The target is a bacterial nucleotidyltransferase domain-containing protein.

Target sequence: MIDLDEKHFEQIRSILEAIVPGARVLAFGSRVSGKAGKYSDLDLAVDAGRKLSLSELGRLKEAFSESDLPFLVDVIDWNDTEDYFRRIIAAKAVEIRSPTGLKHVSSSG

Starting nanobody, numbered sequentially along the chain: QVQLQESGGGLVQPGGSLRLSCAASGTLSRILLMGWYRQAPGKERELVASIMRDGATNYAESVEGRFTISRDNVKNTLYLQMNSLKPEDTAMYYCRDIVKGSWGQGTQVTVSS

Backbone model:
Amino acid sequence: MIDLDEKHFEQIRSILEAIVPGARVLAFGSRVSGKAGKYSDLDLAVDAGRKLSLSELGRLKEAFSESDLPFLVDVIDWNDTEDYFRRIIAAKAVEIRSPTGLKHVSSSG
Amino acid sequence: QVQLQESGGGLVQPGGSLRLSCAASGTLSRILLMGWYRQAPGKERELVASIMRDGATNYAESVEGRFTISRDNVKNTLYLQMNSLKPEDTAMYYCRDIVKGSWGQGTQVTVSS
């Protein structure tokens, strides 16, 4: 269970789907432990099955920073995270499922 | 929030083409992430294509190779070029500022013989 308003959850999923389609996303920290307040950060670990490029990670961070969410969204790359911390996250994380079906086709415009 | 208005929908035969337009009330070049969504009768809205400010794009598997998202920052307009249209592309199409959550009103695309 993630302590998060439904409209904020929809906006977060929309951003994730558009930038890292198909990635497994794990929420952790206070919003899954039952200790979150209204303005508590949302901590996300993004697992694309590979290390994210600097561009991908930057786009995620920028998108969440520019959103109108009333809290910070902190993003880390699961595949660029030390094993001990991955075990800590996995013990209590809740998965945010990215919708399947959006194929990742990158192009420089 | 930015105001968005779609146009260019219509009735086409299978194999046909349409270009949808989405006029933005603000400065499109400042919008980090735009997308086109569609909603067929009885289904939920689904993301069809997205474009980031730096030009990176993503497409739903069902439209990849047939649809092209683009934008014109001078005209403040987002486009969706739809080629090789199929009956399953029939839907109401919406543009969205994904980061801010703003939606347009929609334009109907109907693909029927």
């Amino acid at each position: 269970m993630i302590d998060l308003d439904e409209k904020h959850f929809e906006q977060i999923r929309s951003i994730l789907e558009a930038i890292v389609p198909g990635a497994r996303v794990l929420a952790f920290g206070s919003r899954v432990s039952g200790k979150a307040g209204k303005y508590s950060d949302l901590d996300l670990a993004v697992d694309a099955g590979r290390k994210l490029s600097l561009s991908e990670l930057g786009r995620l961070k920028e998108a969440f920073s520019e959103s109108d969410l009333p809290f910070l969204v902190d993003v880390i790359d699961w595949n660029d995270t030390e094993d001990y911390f991955r075990r800590i996250i996995a013990a209590k994380a809740v998965e945010i499922r990215s919708p399947t079906g959006l194929k990742h086709v990158s192009s420089s415009g | 929030q930015v105001q968005l208005q779609e146009s260019g929908g219509g009735l086409v035969q299978p194999g046909g083409s349409l270009r949808l337009s989405c006029a933005a009330s603000g400065t499109l070049s400042r919008i980090l992430l735009m997308g086109w969504y569609r909603q067929a009768p009885g289904k939920e809205r689904e993301l069809v294509a997205s474009i980031m400010r730096d030009g990176a794009t993503n497409y739903a598997e069902s439209v990849e190779g047939r649809f092209t998202i683009s934008r014109d920052n001078v005209k403040n307009t987002l486009y969706l070029q739809m080629n090789s249209l199929k009956p399953e592309d029939t839907a109401m199409y919406y543009c969205r500022d994904i980061v801010k959550g703003s939606w347009g009103q929609g334009t109907q695309v109907t693909v029927s013989s």

Every structure and outcome here is a computed prediction, and no binding has been measured.

## Round 1: A56S/I98Q

We begin with A56S/I98Q, and the modelled interface deteriorates sharply. In the parent, our best design so far, CDR2's A56 only grazes the target, while CDR3's I98 rests against the target's helical S14 and I15. A polar glutamine may suit that patch poorly, but the variant cannot be placed reliably, so its new contacts are unknown.

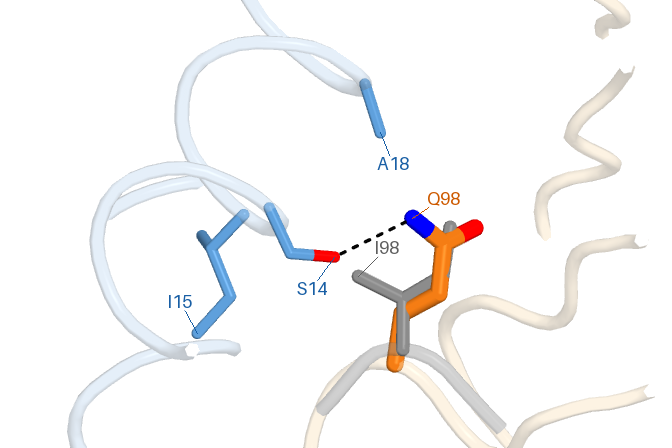
I98Q beside target S14, I15 and A18, with the old side chain gray, the new one orange and target residues blue. In every panel, a dashed line is a polar contact in that particular model; a bond that most other predictions lack is treated as absent in the text.

## Round 2: S50P/D54S/V99A

S50P/D54S/V99A scores below the parent. In CDR2, proline still touches target A18 but cannot donate serine's hydrogen bond to its backbone, and S54 gives up the salt bridge to target R59. In CDR3, A99 keeps the backbone hydrogen bond to target Q11 but no longer reaches A63, E66 or S67. Any of these losses could matter.

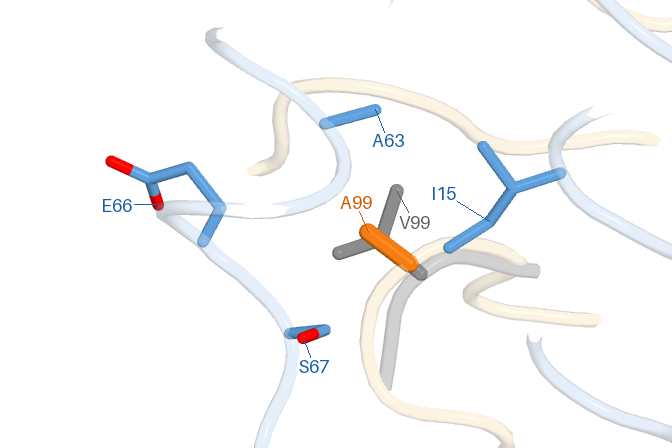
V99A with target I15, A63, E66 and S67.

## Round 3: G55P/V99A/K100R

G55P/V99A/K100R is predicted to be harmful. Binder position 55 loses a marginal contact, and A99 again covers less than valine, retaining target Q11 and A63. The parent's K100 bonds to the backbone of target E66 and pairs with D68, whereas arginine forms a salt bridge with E66 instead. Keeping a charge evidently need not keep its partner.

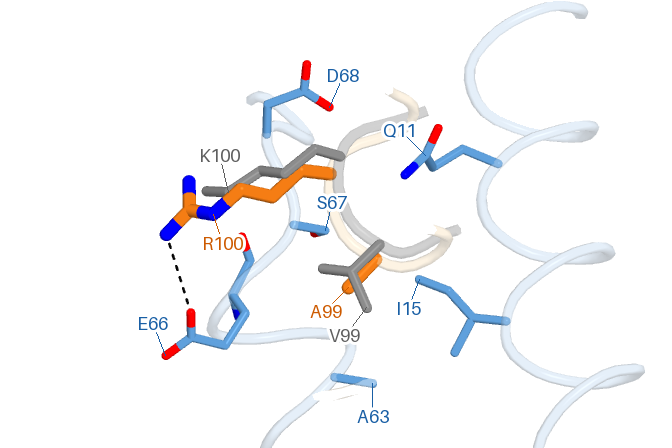
V99A/K100R with target Q11, A63, E66, S67 and D68.

## Round 4: N58G/R96K/G101I

N58G/R96K/G101I brings a large predicted loss, with no dependable binding arrangement. Glycine removes the CDR2 side chain that bonds to target A18's backbone and touches P21 and H104. In CDR3, lysine may not reproduce R96's salt bridge to target E10 and hydrogen bond to S14, while isoleucine adds bulk near Q11. We cannot separate these effects.

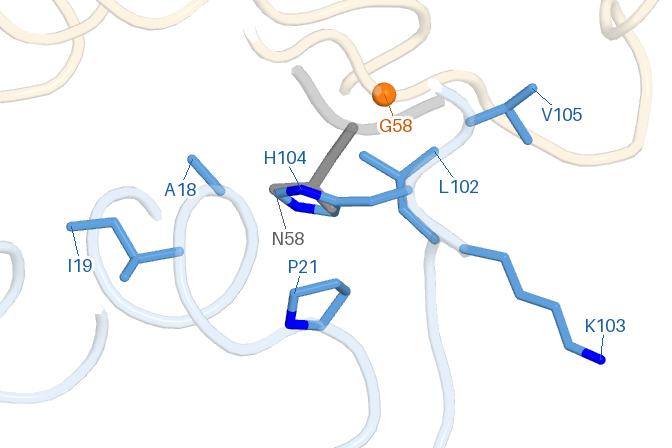
N58G with target A18, P21, H104 and their neighbours.

## Round 5: D54Y/K100E

D54Y/K100E comes out far behind in the prediction, and the model cannot settle on a complex. Both positions form salt bridges in the parent, D54 with target R59 and K100 with target D68. Tyrosine removes one charge and glutamate reverses the other, so repulsion from the target's acidic E66 and D68 is a plausible contributor.

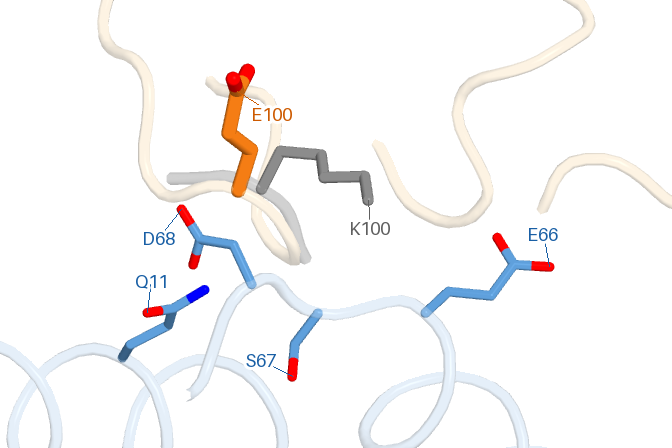
K100E with target Q11, E66, S67 and D68.

## Round 6: L32Y/S50I/K100M

L32Y/S50I/K100M is predicted to be harmless, and we keep the parent. In CDR1, tyrosine extends leucine's contact with target E62 and A63 to E66 and R59, hydrogen-bonding to the latter's backbone. Meanwhile, I50 loses the bond to target A18, and M100 trades lysine's polar bonds for packing against S67 and D68. Gains and losses may cancel.

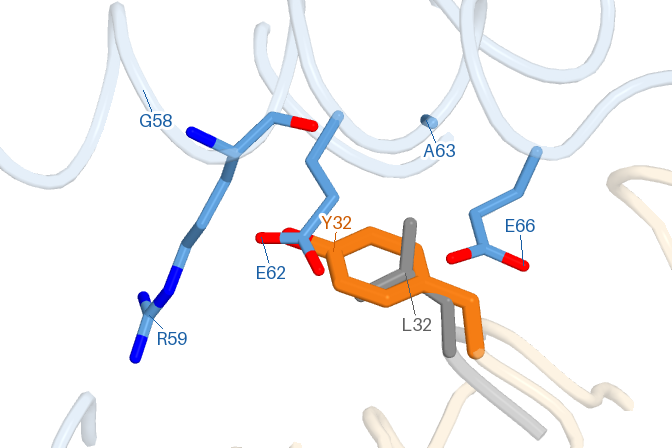
L32Y with target R59, E62, A63 and E66.

## Round 7: L32A/M52L/Y59F

L32A/M52L/Y59F scores level with the parent, which stays. Alanine gives up target E62 and A63 and only brushes E66. In CDR2, leucine preserves methionine's packing against target I19 and R59, while F59 loses tyrosine's contact with V105 and the backbone pairing with K103. The lost contacts appear dispensable in this combination.

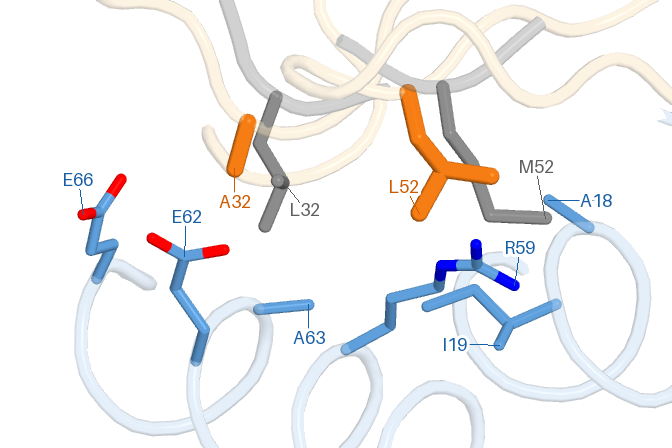
M52L/L32A with target I19, R59, E62, A63 and E66.

## Round 8: S50Q/R53K/R96H

With S50Q/R53K/R96H, the modelled interface deteriorates badly, leaving no trustworthy contacts to read. The parent's S50 bonds to target A18, and its R53 and R96 pair with target E62 and E10. Lysine keeps a charge with different geometry, while histidine is shorter and mostly neutral. Weakened salt bridges are a reasonable guess.

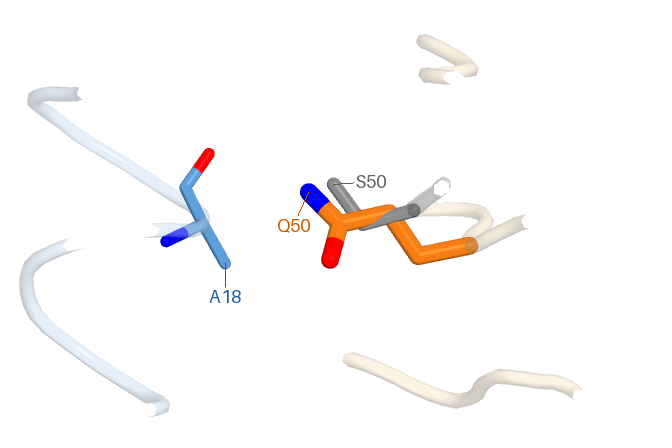
S50Q beside target A18.

## Round 9: G55Q/Y59W

G55Q/Y59W makes no real difference to the prediction, so the parent stands. Q55 finds no lasting partner where glycine skimmed target S107. Tryptophan spreads along target V105, S106 and S107 but loses the backbone pairing with K103. Extra contact with the target's tail brings no net benefit here.

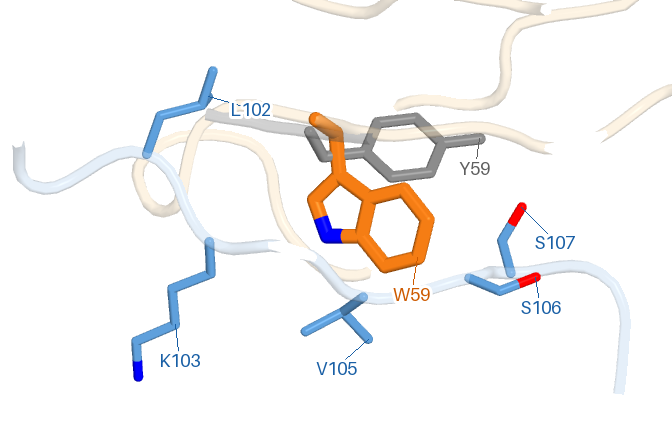
Y59W with target K103, V105, S106 and S107.

## Round 10: R53N/V99K

R53N/V99K scores far below the parent, and its placement is uncertain. Neutral asparagine cannot replace R53's salt bridge to target E62. Lysine puts a long, charged chain where valine nestles against target A63, E66 and S67. Despite the acids nearby, that spot may call for a compact, nonpolar group.

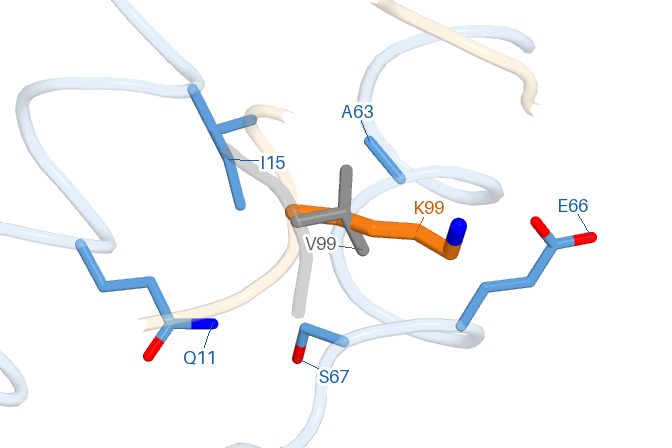
V99K with target Q11, I15, A63, E66 and S67.

## Round 11: S50F/T57I/V99I

S50F/T57I/V99I is a heavy predicted loss, without a credible docked structure. Phenylalanine and isoleucine remove the CDR2 hydroxyls that bond to the backbone of target A18 and V105. I99 is only slightly larger than valine and might crowd its site by target A63, though the other changes could equally be responsible.

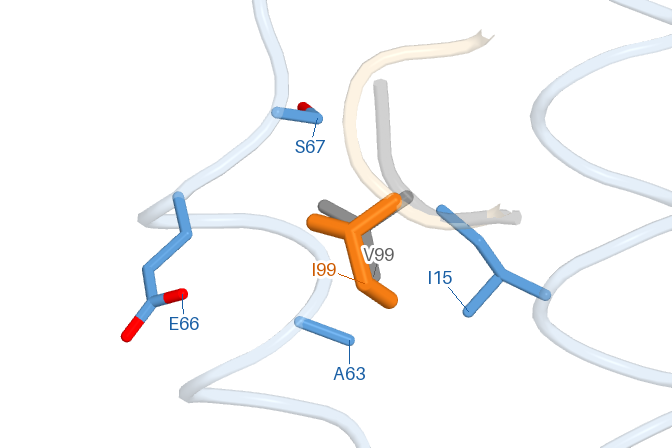
V99I with target I15, A63, E66 and S67.

## Round 12: L32R/N58Y/G101Y

L32R/N58Y/G101Y is predicted to be very harmful. Arginine replaces the leucine lying against target E62 and A63, and tyrosines replace both the asparagine bonded to target A18 and the glycine near Q11. Crowding is possible, particularly at binder positions 58 and 101, but the modelled complex is too uncertain to show it.

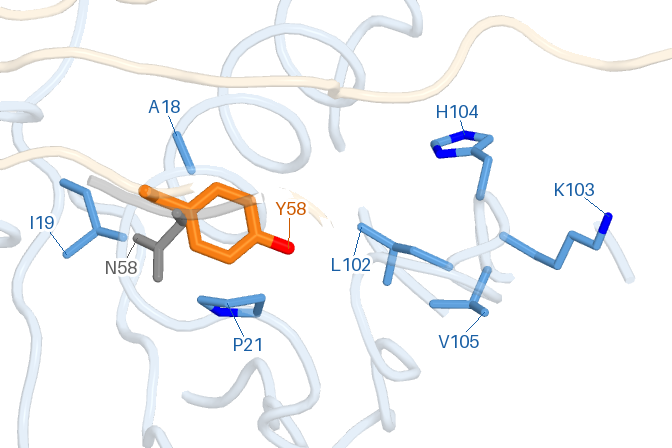
N58Y with target A18, P21, H104 and their neighbours.

## Round 13: L33I/Y59N/G101S

L33I/Y59N/G101S comes out ahead in the prediction and becomes the parent. CDR1's I33 covers target A18 and I19 just as leucine does, and S101, like glycine, only grazes Q11. N59 holds no stable contact, giving up target K103 and V105, and binder L32, L47 and T57 also shed contacts. The contacts do not explain this gain.

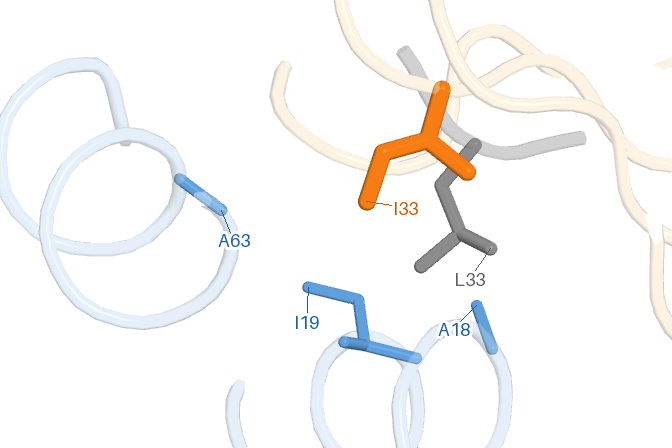
L33I with target A18, I19 and A63.

## Round 14: S50R/A56S

With S50R/A56S, the modelled interface improves, and we carry both changes forward. Arginine keeps serine's packing and hydrogen bond with target A18, while S56, like alanine, only brushes target R59. Elsewhere, framework L47 shifts from target A18 to L102, binder S101 settles against Q11, and binder N58 releases A18 and P21. This rearrangement may help, though neither change is tested alone. A56S also appears in round 1, which makes I98Q the likelier cause there.

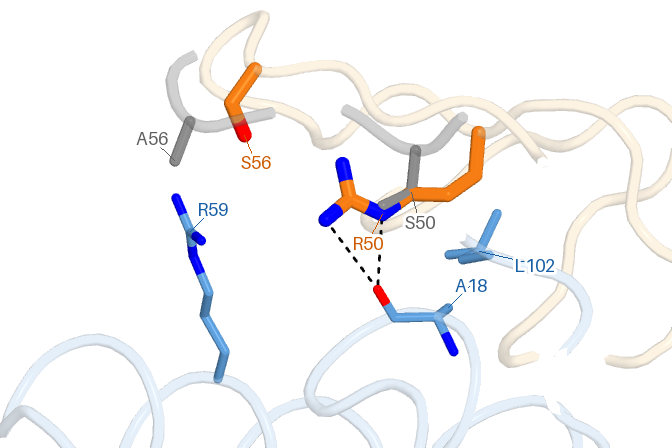
S50R/A56S with target A18, R59 and L102.

## Round 15: R50I/D54W

R50I/D54W scores below the new parent and is dropped. Isoleucine touches target A18 and L102 but cannot make the hydrogen bond. Tryptophan lies against target R59 without aspartate's salt bridge, and binder M52 loses R59 too. Since I50 is tolerated in round 6, the missing charge at 54 is the stronger suspect, although the parents differ.

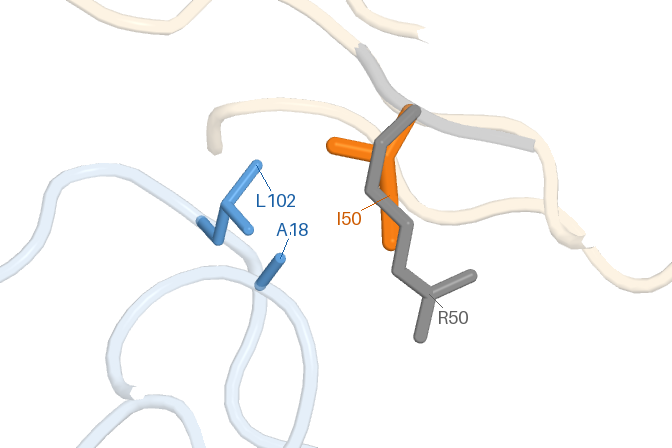
R50I with target A18 and L102.

## Round 16: N59Y/I98V

N59Y/I98V is a predicted loss, and the parent stays. In that parent, N59 does pair its backbone with target K103, whereas the restored tyrosine finds no stable partner. Valine keeps target S14 but loses isoleucine's contacts with I15 and A18, and binder R50's hydrogen bond to A18 disappears. Thinner coverage of this helix plausibly contributes.

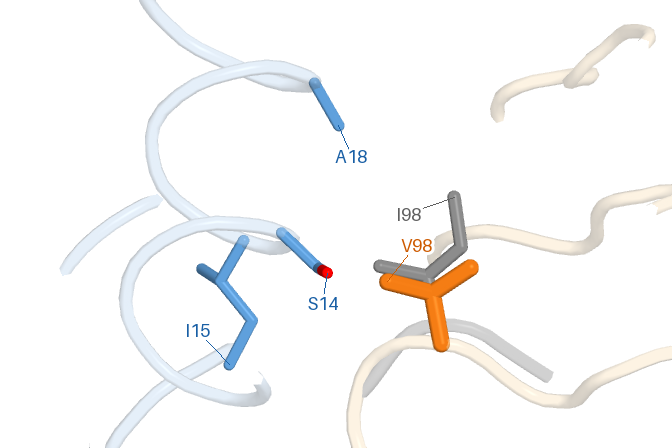
I98V with target S14, I15 and A18.

## The best design and its lessons

The best design comes from round 14 and carries L33I/S50R/A56S/Y59N/G101S. It scores far above the start, with a confidently modelled interface.

Final sequence: QVQLQESGGGLVQPGGSLRLSCAASGTLSRILIMGWYRQAPGKERELVARIMRDGSTNNAESVEGRFTISRDNVKNTLYLQMNSLKPEDTAMYYCRDIVKSSWGQGTQVTVSS

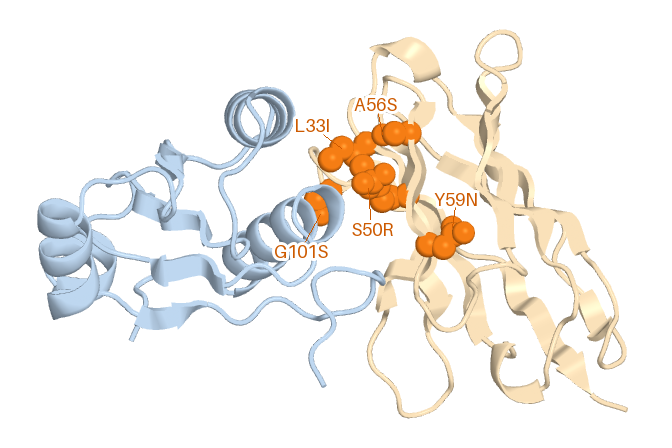
The final complex, with the target pale blue, the binder pale orange and side chains that differ from the start as orange spheres.

What does this target want? Because changes always arrive together, preferences at individual positions remain inferences. The predictions favor nonpolar coverage of its helices: binder I33 on target A18 and I19, methionine or leucine at 52 against I19 and R59, I98 across S14, I15 and A18, and V99 against A63, E66 and S67.

Around that core, they favor matched charges: binder R53 with target E62, D54 with R59, R96 with E10, and K100 with D68. Every variant replacing R53, D54 or R96 falls behind, while K100 can give way to methionine in one combination.

At binder position 50, the favored design uses arginine to hydrogen-bond to target A18's backbone. It has asparagine at 58 and 59 along the target's L102 and K103 loop, and a small serine at 101 beside Q11. Position 32 appears tolerant, accepting both alanine and tyrosine.

The predictions argue against shortening I98 or making it polar, replacing V99 or N58, placing an acid at 100, and adding bulk at 101.